Swapping side chains on a minibinder for an ArsR family transcriptional regulator

Target: MTTALHATVEAQACCAPLVAAPISPPDAEALARTLKALADPTRLRLLSLVAAHEGGEACVCDLTDPVGLSQPTVSHHLKVLVDAGLLTRDKRGVWAYYALVPGALDSVAAVLATRLRG

Starting binder, 78 residues: MASRAEIWRMLLQSLEDFLMADTDEERREAQEEAADILEENGLPELAAEVRELYERYGDDPEKYHEEFKRAAEERLRQ

Folding the sequences together gives this model.
């Protein structure tokens, strides 16, 4: 009886079982927030500039000229990067220094390579 | 005694602190820091102006930044 129904296999493709755990909703939301923070050419340039500075850190004054934007615009982008966990902001006296969060970009790459690979 | 360029850079940092602030208390602290820098460096009239700008525009961070920067540039960049 069941054997005779195997001939309708074409419709059965829509019922394939999961073979791995899909990314969870909270993990998808966290990744999307990080990717949105990265999806801007100015923010990518800021990350690169911070990494390229001696000691791996930079003040806002060191970033505005190379980017060629106003300080409020640069500060807005830096806030997006800090809130996304991609930069740290460390105040020493009157000076605030931005540095890359160690391993943060590696973590994003790992999620993309493992959780979304299928 | 800080140079004019150093004072300018410290003021730009205080403005960045203001823009990065999440609470009204943090914004007030950033404004007070800027005023203190100016008083300590012989610019009490600009310090008073900064306090006045905060009272007028403290609820509008971008307007505060614009007016602060204009006043400071006038006195520090020649």

All structures and binding effects described here are computed predictions, not laboratory measurements.

What happens when Q13V and M20E are made in the starting binder's first helix?

Prediction: The modelled interface deteriorates, and no reliable pose emerges. Q13 lay against target V94, W95 and A96, hydrogen-bonding to the A96 backbone, while M20 packed against target K79, R89 and Y98. Valine cannot make that side-chain bond, and glutamate puts charge where a nonpolar group sat; either could matter.

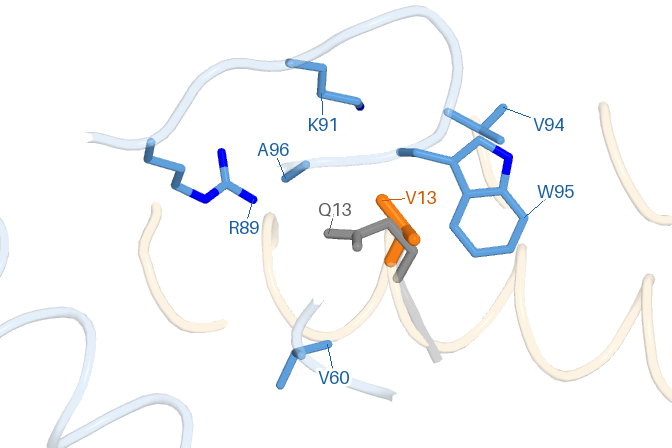
Q13V overlaid on the earlier pose near target V94, W95 and A96, with the old side chain gray, the new one orange and target residues blue. Dashes in these pictures mark polar contacts in a single prediction; the discussion ignores those that don't recur across predictions.

How does the starting binder respond to L19M and A21S?

Prediction: Its modelled interface deteriorates, leaving its placement uncertain. L19 rested on target P72 and S75, whereas loop residue A21 only grazed target K79. Flexible methionine may fit less snugly than leucine, though serine's effect cannot be separated out.

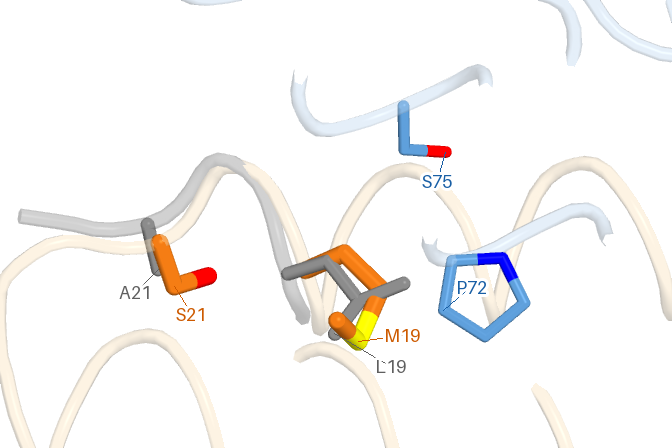
L19M and A21S with target P72 and S75.

What about E16M with M20H?

Prediction: Again the modelled interface deteriorates, with no dependable pose. E16 formed a salt bridge with target R89 and a hydrogen bond with target Y98, which methionine cannot reproduce. Histidine also makes position 20 more polar, so there are plausible costs at both sites.

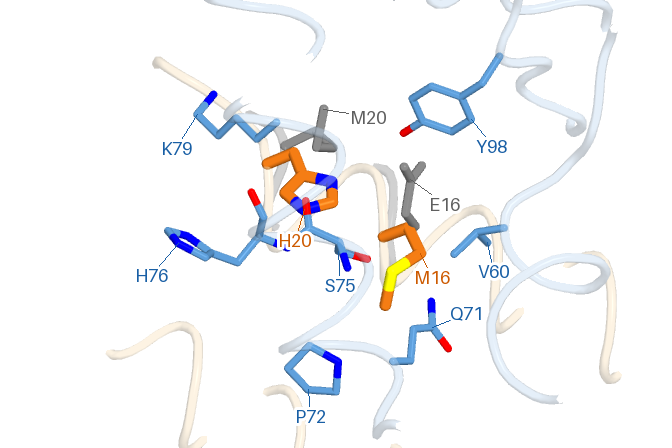
E16M and M20H overlaid on the earlier pose near target V60, S75, K79 and Y98.

What follows from E16K together with E33D?

Prediction: The modelled interface deteriorates and the binder finds no convincing position. Lysine puts a positive charge where E16 paired with target R89, probably causing repulsion. In the second helix, the shorter aspartate may also struggle to reach E33's salt-bridge partner, target K91.

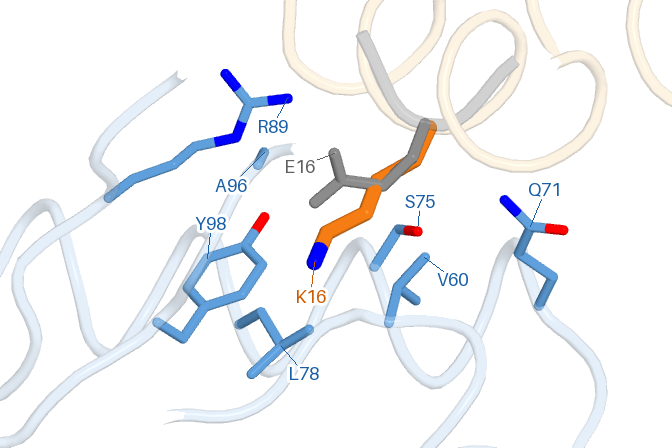
E16K overlaid on the earlier pose near target V60, R89 and Y98.

How does a design with Q13I and L19T compare with the start?

Prediction: The modelled interface deteriorates, without a trustworthy pose to inspect. Isoleucine cannot supply Q13's hydrogen bond to target A96, and threonine offers target P72 less nonpolar surface than leucine. Both also branch close to the backbone, which tends to suit helices poorly.

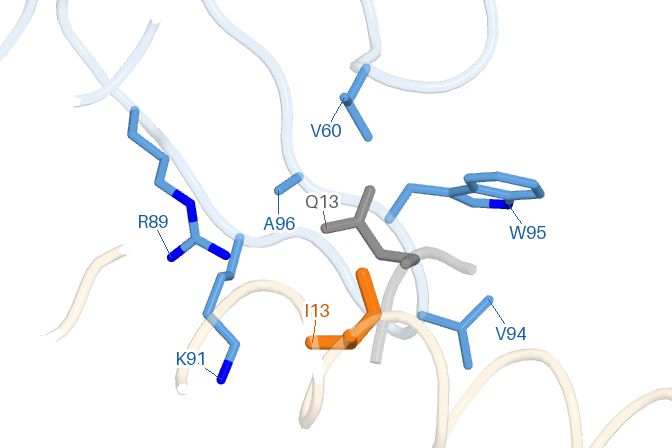
Q13I with target V94, W95 and A96.

What do D17L and D22N do?

Prediction: The modelled interface holds about level, so the start remains the best design so far. Position 17 trades salt bridges with target R89 and K91 for packing on K91 and V94. In the loop, N22 hydrogen-bonds to target K79 in place of a salt bridge. Binder E16 loses its pairing with R89 but bonds to target S75, and binder R9 pairs with target D62. These gains may offset the losses.

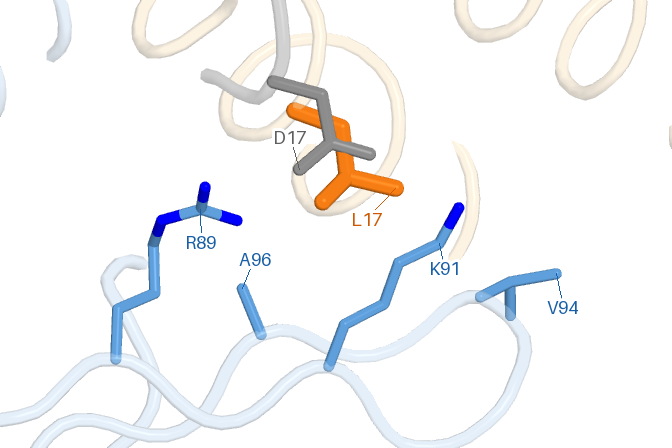
D17L with target R89, K91 and V94.

What is the effect of M20I and E32L?

Prediction: The modelled interface improves, making this the best design so far. I20 still packs against target K79 and R89 and exchanges Y98 for S75, although its backbone bond to K79 goes. Binder E16 gains a hydrogen bond to S75, and binder R9 a salt bridge to target D62. Position 32 has no steady target contact before or after, so isoleucine's compact nonpolar fit is the likelier cause, but neither swap is tested alone.

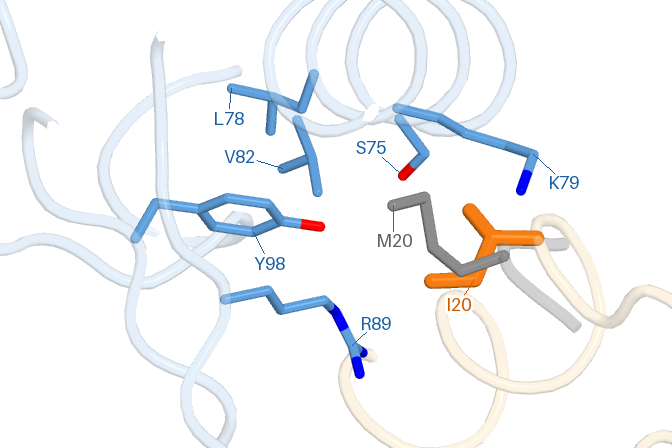
M20I with target S75, K79, R89 and Y98.

With I20 and L32 carried forward, what comes of E16S and E62F?

Prediction: The modelled interface deteriorates sharply, and no credible pose remains. E16 linked target S75, Y98 and R89, and serine has neither its charge nor its reach. Binder E62, in the fourth helix, only brushed target P72, though a bulky phenylalanine there could also interfere.

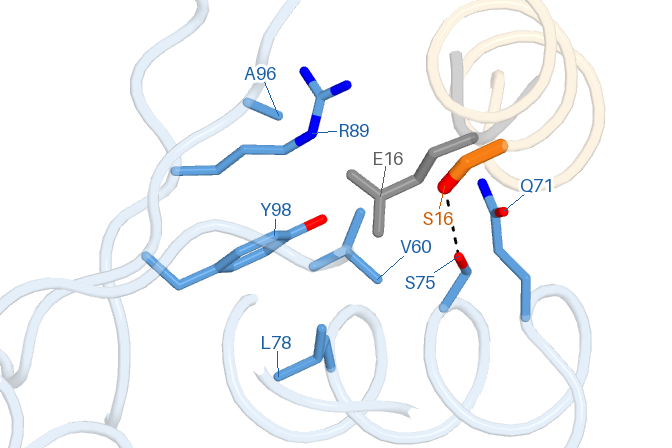
E16S with target S75, R89 and Y98.

How do E6K and L19V affect the best design so far?

Prediction: The modelled interface deteriorates. K6 reaches target W95, where E6 had no lasting contact. V19 keeps target P72 but exchanges Q71 for H76, and binder H65 loses both its hydrogen bond and its packing with Q71. The smaller valine may unsettle this patch by more than lysine adds.

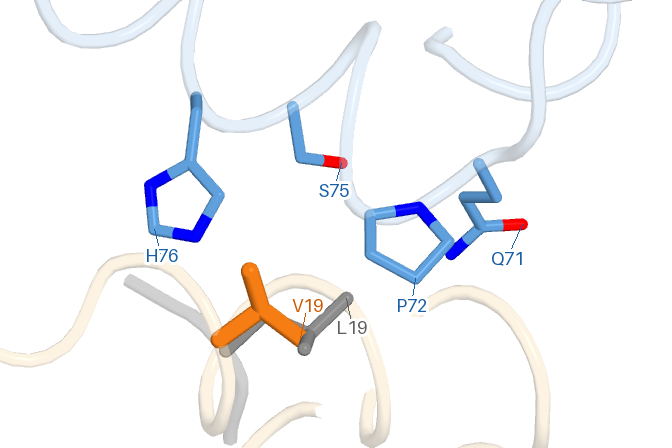
L19V with target Q71, P72 and H76.

Where do Q13Y and D22E lead?

Prediction: The modelled interface is essentially unchanged, and the swaps are not kept. Y13 packs against target C59 and W95, giving up V94 and the bond to A96, while binder R9 loses its salt bridge to target D62. E22 preserves the pairing with target K79 and adds packing. The A96 bond thus seems dispensable here, perhaps because aromatic packing compensates.

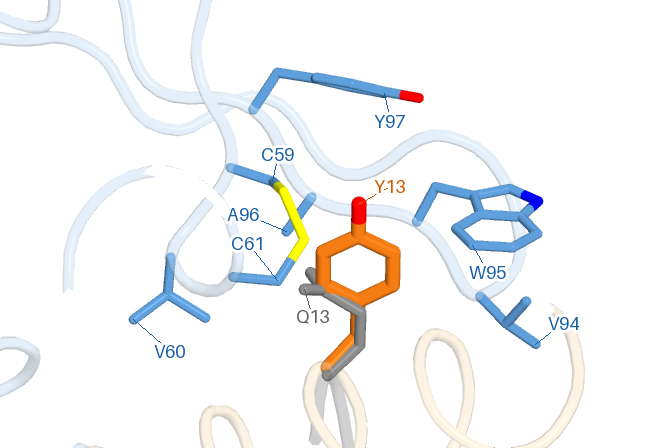
Q13Y with target C59, V94, W95 and A96.

What happens with L12Q and L19F?

Prediction: The modelled interface deteriorates, and the pose becomes unreliable. L12 bonded to target Q71 through its backbone, which glutamine could also do, so that contact does not explain the result. A phenyl ring may be too bulky where L19 met target Q71 and P72.

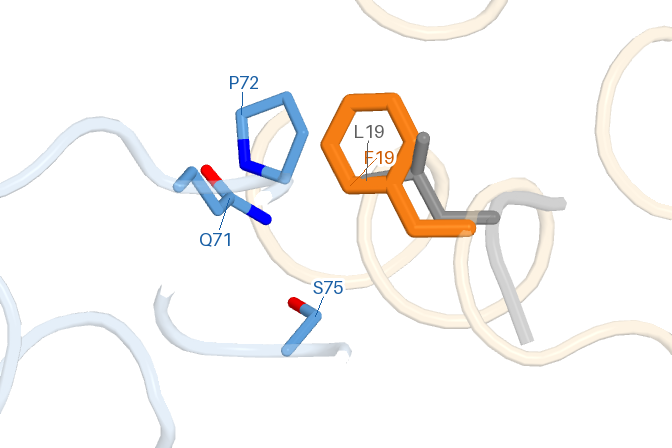
L19F with target Q71, P72 and S75.

What if Q13N and E16D each shorten a side chain by one carbon?

Prediction: The modelled interface improves greatly, and this becomes the best design so far. N13 keeps its packing on target W95 and the bond to the A96 backbone. D16 keeps the hydrogen bonds to target S75 and Y98 and the salt bridge to R89. Binder L19 regains S75, and I20 recovers the backbone bond to target K79, though binder H65 loses its bond to target Q71. Shorter chains with the same polar groups may let the helix sit closer, but the credit belongs to the pair.

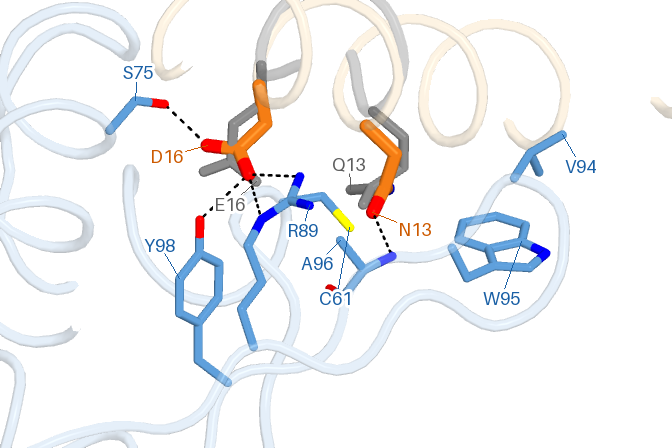
E16D and Q13N with target S75, R89, W95, A96 and Y98.

With N13 and D16 retained, what does D17W do alone?

Prediction: The modelled interface improves by a wide margin, and W17 joins the best design so far. Aspartate formed salt bridges with target R89 and K91. Tryptophan instead packs against both, extends to W95 and A96, and hydrogen-bonds to the V94 backbone. Binder E33 also bonds to that backbone and H65 regains its bond to target Q71, while D16 loses its pairing with R89. A broad ring with a hydrogen-bond donor appears to suit this surface better than charge, and offers more than the earlier leucine could.

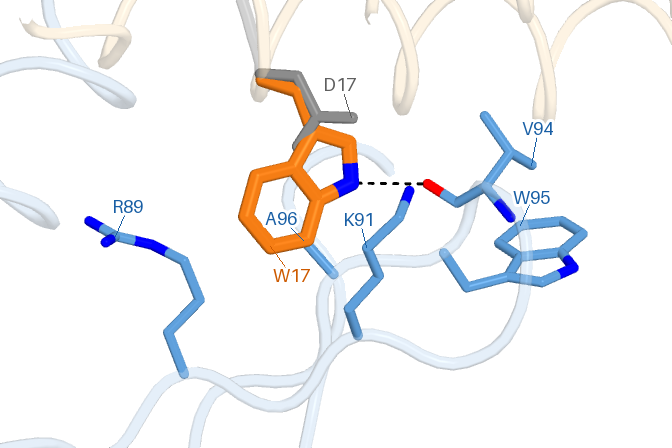
D17W with target R89, K91, V94, W95 and A96.

How does this design take R9M and S14W?

Prediction: The modelled interface deteriorates severely, with no reliable placement. R9 packed against target C61 and W95 and paired with D62, a salt bridge methionine cannot form. S14 scarcely reached target V94, and tryptophan may crowd that spot. Either swap could be responsible.

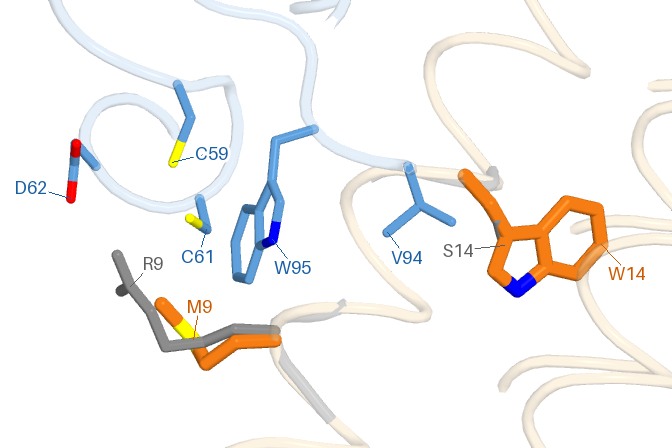
R9M and S14W with target C61, D62, V94 and W95.

What does D22Y change by itself?

Prediction: The modelled interface deteriorates markedly. Tyrosine packs against target K79 and hydrogen-bonds to D83, but the K79 salt bridge disappears, as does binder H65's bond to target Q71. Since neutral asparagine was tolerated in an earlier pair, lost charge may be only part of the cause; the ring may sit badly in this loop.

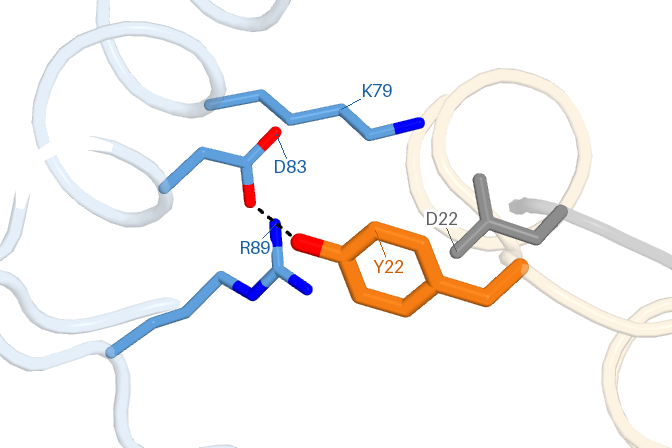
D22Y with target K79, D83 and R89.

What results from M10I and L12I?

Prediction: The modelled interface deteriorates steeply. I10 packs against target V94 and W95 as methionine did, and I12 keeps the backbone bond to target Q71 while adding contact with C61. Binder E33 loses its bond to the V94 backbone, but the contacts do not readily explain so large a decline.

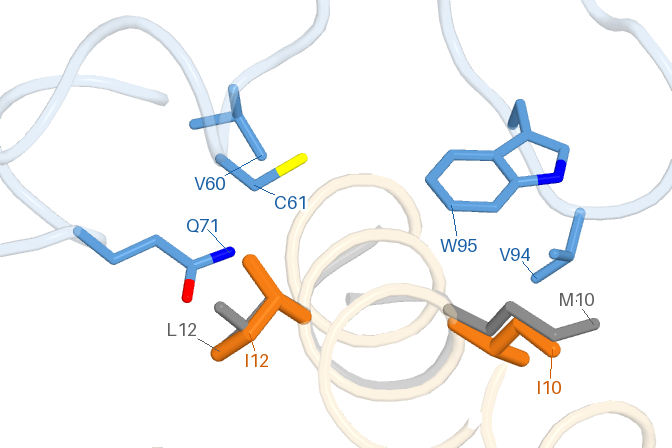
L12I and M10I with target C61, Q71, V94 and W95.

The best design overall carries Q13N, E16D, D17W, M20I and E32L. Its modelled interface is confidently predicted and greatly improved over the start.

Final binder: MASRAEIWRMLLNSLDWFLIADTDEERREAQLEAADILEENGLPELAAEVRELYERYGDDPEKYHEEFKRAAEERLRQ

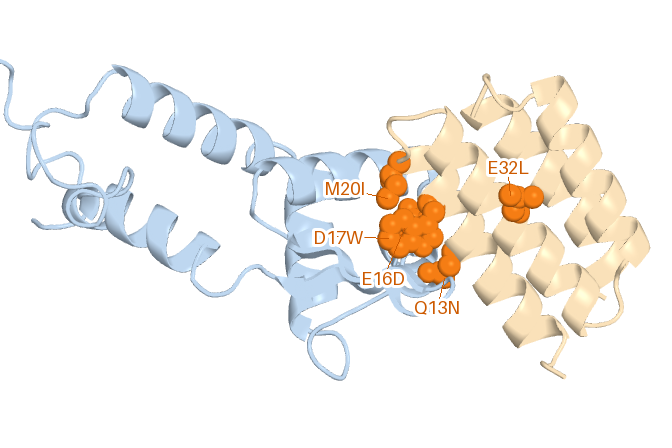
The whole final complex, with the target pale blue, the binder pale orange and side chains that differ from the start shown as orange spheres.

The predictions favor an interface carried mainly by the binder's first helix. They favor tryptophan at 17 across target R89, K91, W95 and A96, along with short polar residues at 13 and 16: asparagine for the A96 backbone and aspartate for S75 and Y98. Nonpolar packing comes from isoleucine at 20 beside target K79 and R89, leucine at 19 on P72, and methionine at 10 on V94 and W95.

Around that core, they favor keeping L12 and H65 by target Q71, R9 opposite target D62, E33 by target K91 and V94, and an acid or small amide at 22 facing target K79. The clearest swap to avoid is tyrosine at 22. On the less certain evidence of paired swaps, the predictions also disfavor removing the acid at 16, replacing leucine at 12 or 19, placing valine or isoleucine at 13, making 20 polar, and combining methionine at 9 with tryptophan at 14.